Researcher: The target is a CbrC family protein from Streptomyces justiciae.

Target sequence: MSPELPVFRYHLDPIASGSVRESAETCACCDRATGWIYTASFYTAEDVSGRFCPWCIADGSAAGRFAGEFMDSYGLAGVSEEILHEVTRRTPGFHAWQDPHRLVHCDDAAAFIGEVGHGELAAHPEALDQLRQDLRIGGRHDAAQFEQFLTHLGEGATAMLFRCTVCGTHLAYADAS

Starting minibinder: QNDDEDDFLLLLMLFLVYERQFERSKRKFIYRKERGLKKRGGGDETDEERFEELEERYERLMEEFEELLRRNQ

Modeller: All structures and effects described here are computed predictions about the interface, not measurements.

Researcher: What does L9E/Y31S/R35V/R57E do to the binder?

Modeller: Predicted affinity decreases. In the first helix, S31 gives up the tyrosine's contacts with target D72, S73 and Y74. In the second, E57 loses a hydrogen bond to target S177. No single mutation can be blamed, and the start remains the working design.

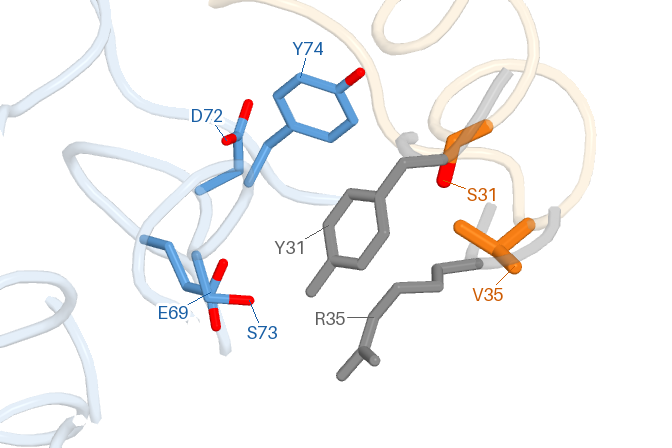
Y31S and R35V near target E69 and Y74, with old side chains gray, new ones orange and target residues blue. These views use one predicted model apiece and draw its polar contacts as dashes; the description keeps to bonds found in a majority of the models.

Researcher: And R24L, in the first helix?

Modeller: Computed binding holds level. Leucine still meets target H101 and adds Y74, suggesting that a charge is unnecessary here. It is not adopted.

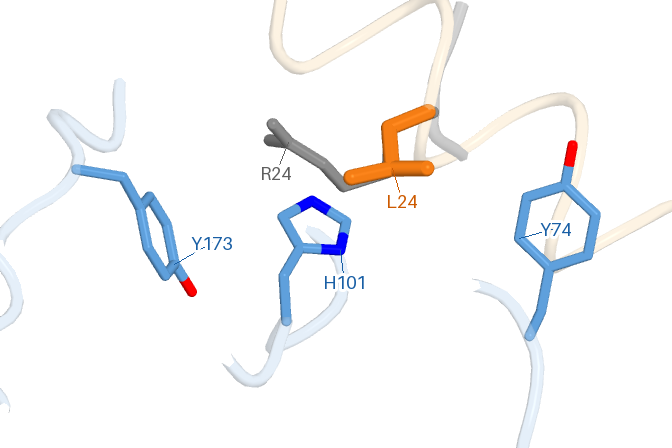
R24L beside target Y74 and H101.

Researcher: What about D7E/Y31M/G36L/R50L?

Modeller: This candidate is predicted to bind far more weakly and is dropped. It removes the arginine that hydrogen-bonds to the target backbone at A96, W97 and Q98, but the binder cannot be placed reliably, so the cause is unclear.

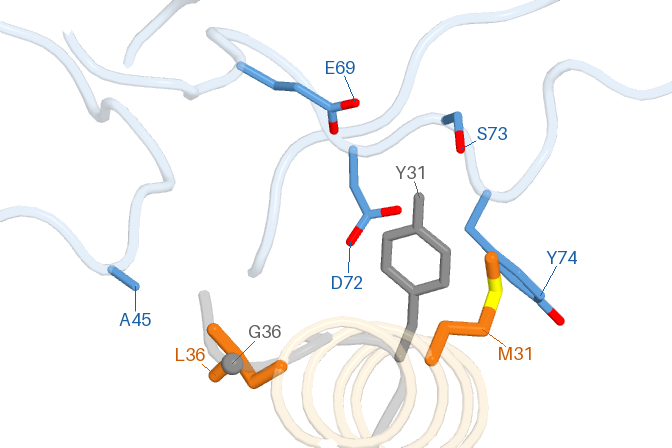
Y31M and G36L near target A45, D72 and Y74.

Researcher: How does V17W fare in the first helix?

Modeller: It is predicted to be harmless, without a gain, so valine stays. Tryptophan retains target F149 and A174 and trades L135 for L153, D175 and A176. Neighbouring binder residues lose contacts, perhaps offsetting its wider reach.

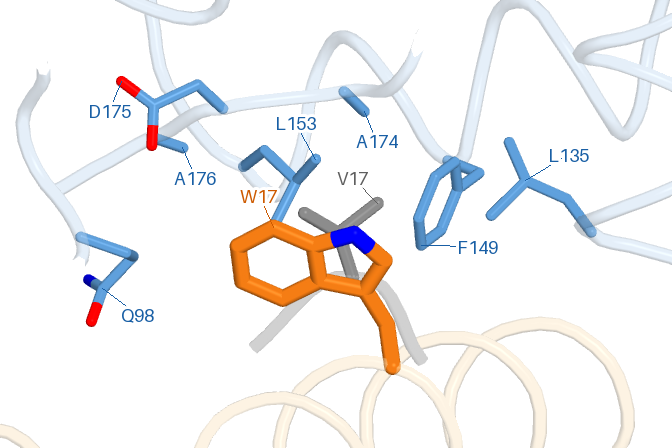
V17W among target L135, F149 and L153.

Researcher: And K38S, in the binder's strand?

Modeller: Predicted affinity is essentially unchanged, and lysine stays. Both residues pair with target T44 through the backbone, which probably explains the tolerance.

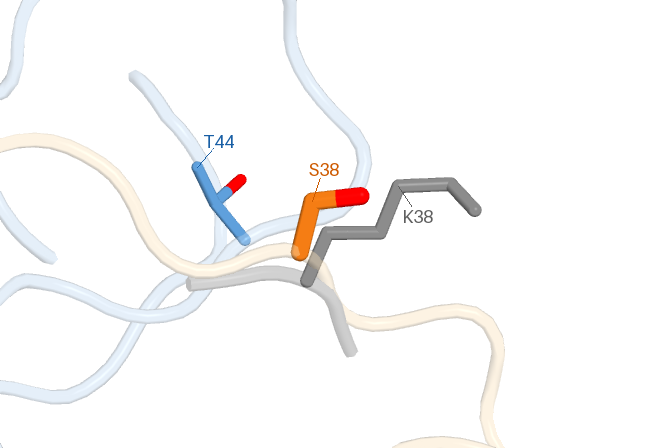
K38S beside target T44.

Researcher: What does Y31A do?

Modeller: Computed binding goes up, and this becomes the working design. Alanine abandons target D72, S73 and Y74, while binder M13 gains target L135, and binder Q21 gains target Y173 and A174. Removing the ring may let the helix settle better elsewhere.

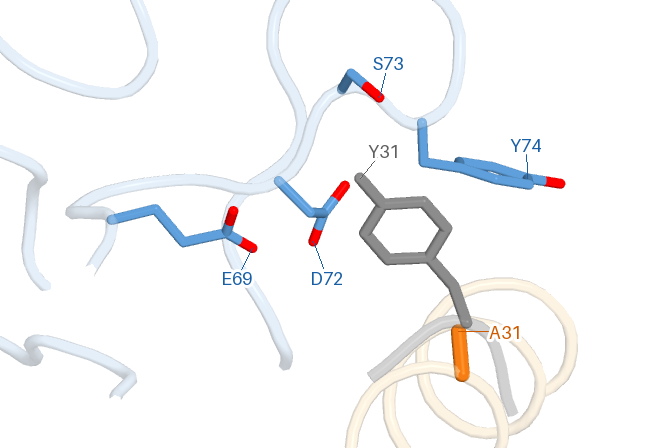
Y31A near target D72, S73 and Y74.

Researcher: What about M13Q/Q21A/K28M/R50Q?

Modeller: Together they are predicted to be neutral and are not kept. Binder M28 and Q50 lose salt bridges to target D72 and D99 respectively, and binder A21 only grazes the surface. New hydrogen bonds from binder Q13 to target L135 and Q145 may compensate.

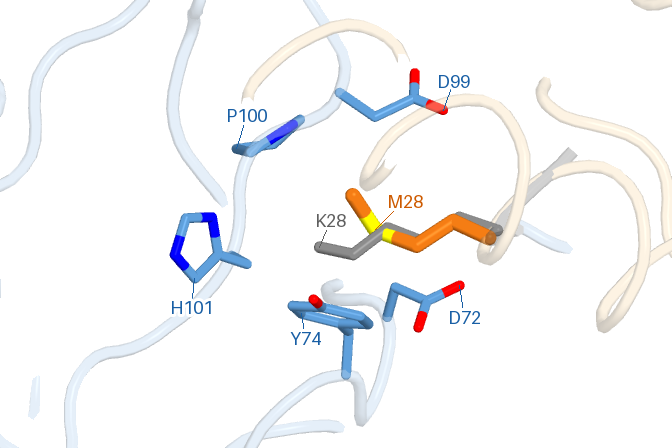
K28M near target D72, Y74 and D99.

Researcher: And L14H, in the first helix?

Modeller: Computed binding hardly moves, so leucine stays. A faint contact with target A157 gives way to one with G156, while binder M13 and V17 lose target L135.

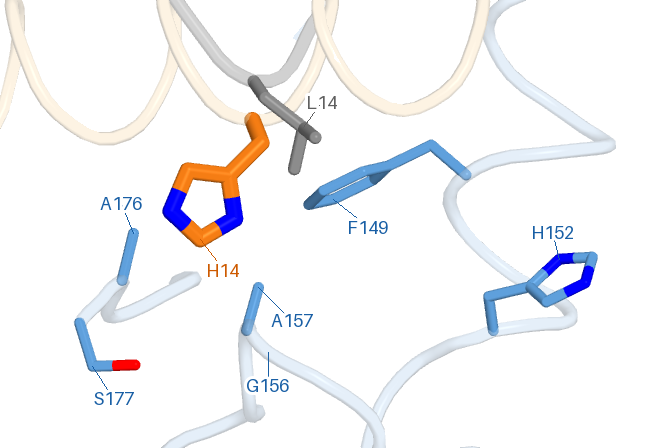
L14H near target G156 and A157.

Researcher: How does R50M fare?

Modeller: It is predicted to be harmful and is rejected. Arginine hydrogen-bonds to the backbone of target W97 and forms a salt bridge with D99, whereas methionine merely brushes W97. Since glutamine is tolerated in combination, polarity may matter more than charge itself.

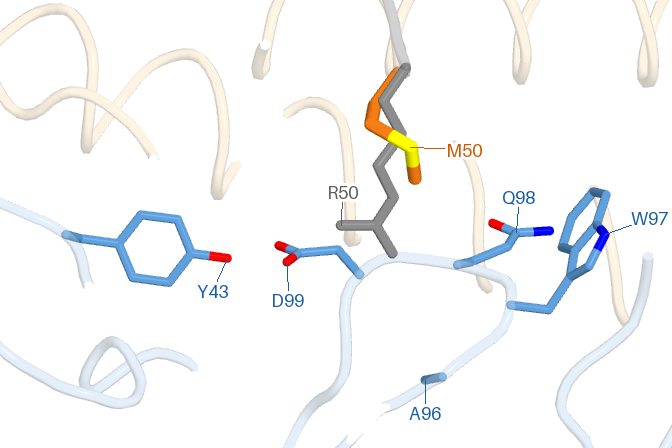
R50M beside target W97 and D99.

Researcher: What about L10V/M13Q/K39F/L54H?

Modeller: Predicted affinity falls sharply, and the candidate is discarded. Binder Q13 trades target L135 for I137, and binder G42 loses its backbone bond to target A40. Most contacts survive, however, so they do not explain so large a drop.

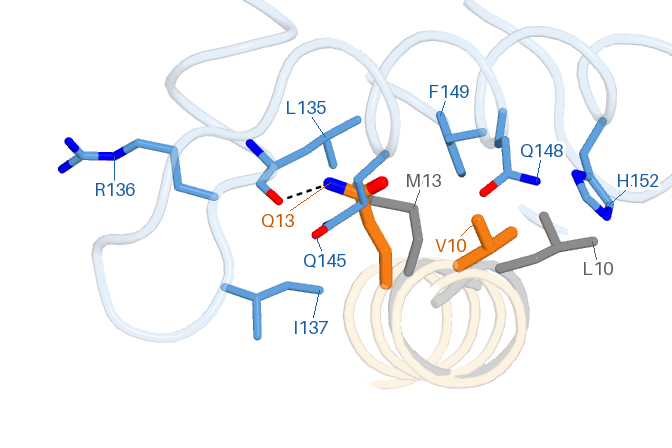
M13Q and L10V near target L135, F149 and H152.

Researcher: And L10T/V17W/R24F/G42I?

Modeller: Computed binding goes down steeply, so none is kept. In the binder's loop, I42 loses glycine's backbone bonds to target T39 and A40 and meets target R51 instead. Binder W17 leaves target L135 and A174, and binder F24 swaps target H101 for Y74. Their effects cannot be separated.

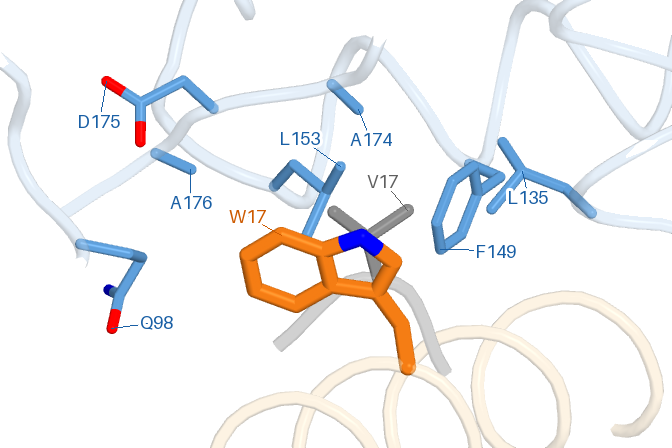
V17W among target Q98, F149 and L153.

Researcher: What does Q21T do in the first helix?

Modeller: It is predicted to bind about as tightly, and glutamine stays. Threonine holds target Q98 but no longer reaches Y173, A174 or D175, suggesting that those contacts are dispensable.

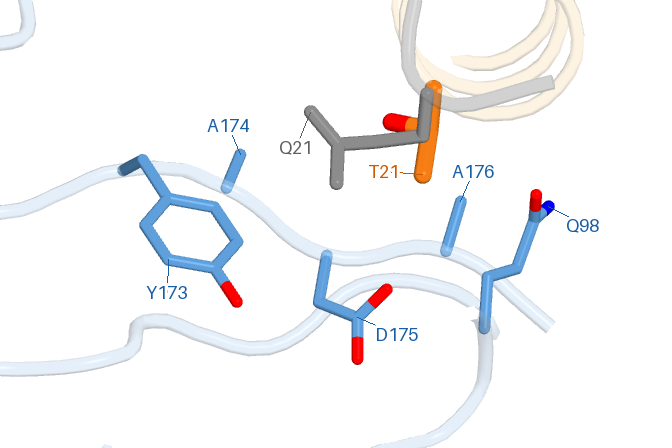
Q21T near target Q98, Y173 and D175.

Researcher: What about L9Y/L10Y/M13F/R40Y?

Modeller: This candidate is predicted to bind more tightly and becomes the working design. Binder Y9 keeps target Q145, binder Y10 gains target F149, and binder F13 nestles against target I137, F146 and F149. On the strand, Y40 loses the salt bridge to target D47, but lies along T44, D47 and V48 and preserves backbone pairing with F42. Broad aromatic rings may cover these surfaces better, though no mutation earns the credit alone.

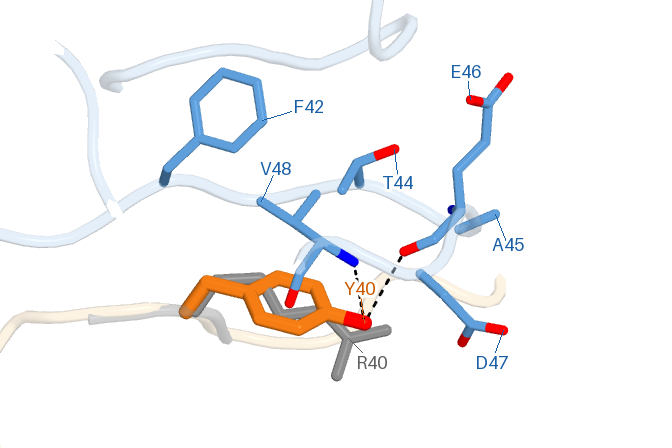
R40Y beside target F42, T44, D47 and V48.

Researcher: And G42E?

Modeller: Predicted affinity stays about level, so glycine remains. Backbone bonds to target T39 and A40 give way to hydrogen bonds with target S41 and H95, apparently an even exchange.

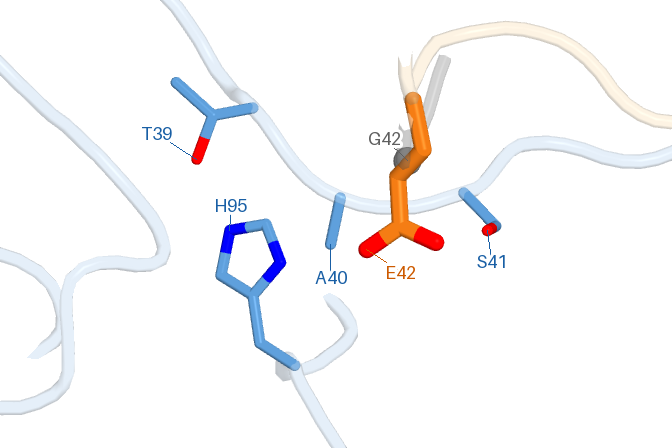
G42E near target A40, S41 and H95.

Researcher: How does Y18I/Q21R/S25A/R35S fare?

Modeller: This set is predicted to be very harmful and is dropped. Along the first helix, A25 loses hydrogen bonds to target Q98 and D99, and S35 loses a salt bridge to target E69. Binder I18 leaves target S177, and binder R21 leaves target A174 and D175. These losses may add up.

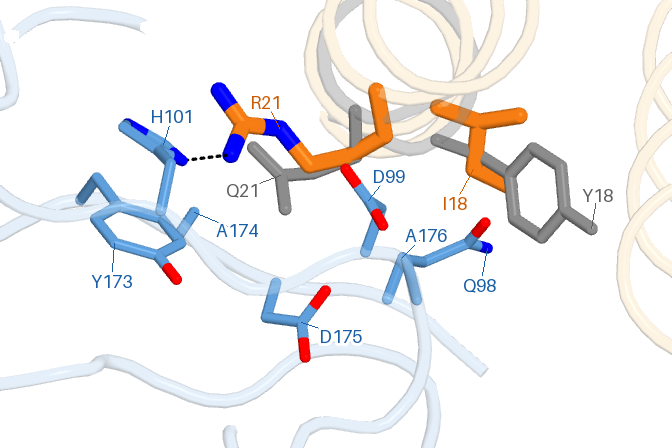
Q21R and Y18I near target Q98, H101 and A176.

Researcher: What about L14W/R35Y/K39R/L54H?

Modeller: Weaker binding is predicted, so the working design stands. Binder W14, R39 and H54 gain hydrogen bonds to target G156, S41 and W97 respectively. Yet binder Y35 loses the salt bridge to target E69, and H54 leaves target Q98, possibly outweighing those gains.

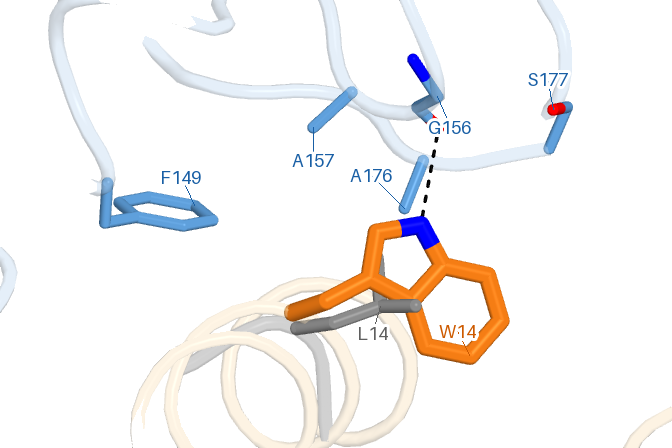
L14W near target G156, A157 and A176.

Researcher: And E59Y, in the second helix?

Modeller: Computed binding is much the same, and glutamate stays. Neither side chain makes lasting contact with the target.

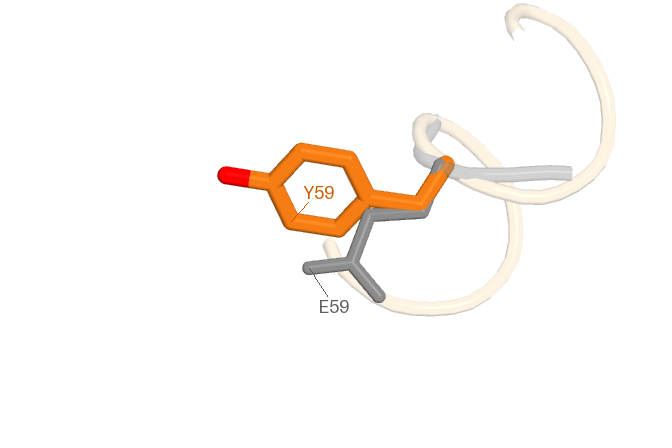
E59Y on the binder, with no target residue close enough to draw.

Researcher: What does F13V/R24Y/R35M/G36I do?

Modeller: Predicted affinity decreases greatly, and the candidate is rejected. It removes the ring facing target F146 and F149 and the charge pairing with target E69. No dependable binding arrangement emerges, so the new contacts are unknown.

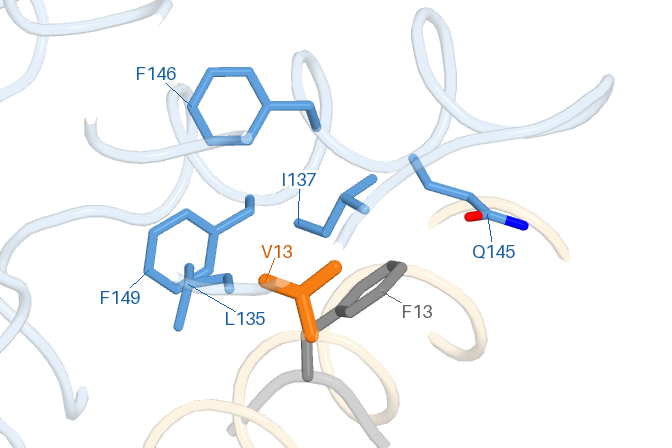
F13V near target I137, F146 and F149.

Researcher: Which design is best overall?

Modeller: The one carrying L9Y/L10Y/M13F/Y31A/R40Y, which is predicted to bind far more tightly than the start, with a confidently modelled interface.

Final sequence: QNDDEDDFYYLLFLFLVYERQFERSKRKFIARKERGLKKYGGGDETDEERFEELEERYERLMEEFEELLRRNQ

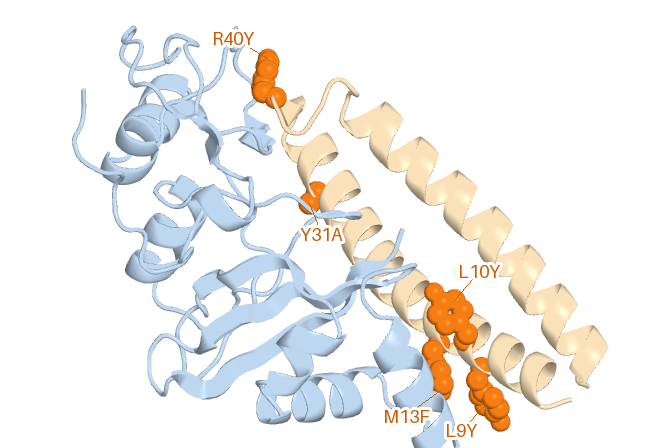
The whole final complex, with the target pale blue, the binder pale orange and mutated side chains as orange spheres.

Researcher: What does this target want from a binder?

Modeller: The predictions favor a helix with a hydrophobic face against target L135, I137, F146 and F149. Binder Y10, F13 and V17 supply it, with Y9 alongside. They also favor a strand whose backbone at positions 38 and 40 pairs with target T44 and F42, with tyrosine at 40. The aromatic mutations are supported only as a group.

Around the target's acidic E69, D72 and D99, the favored design offers polar or positive side chains: S25, K28, R32 and R35. Binder R50 bonds to the target backbone near W97, and position 31 does better as a small alanine than as tyrosine.

The predictions argue against methionine at binder position 50. Less certainly, they discourage shrinking F13, stripping the polar groups from S25 and R35, or putting isoleucine at 42, all of which appear only in combinations. Extra contacts alone do not guarantee higher predicted affinity.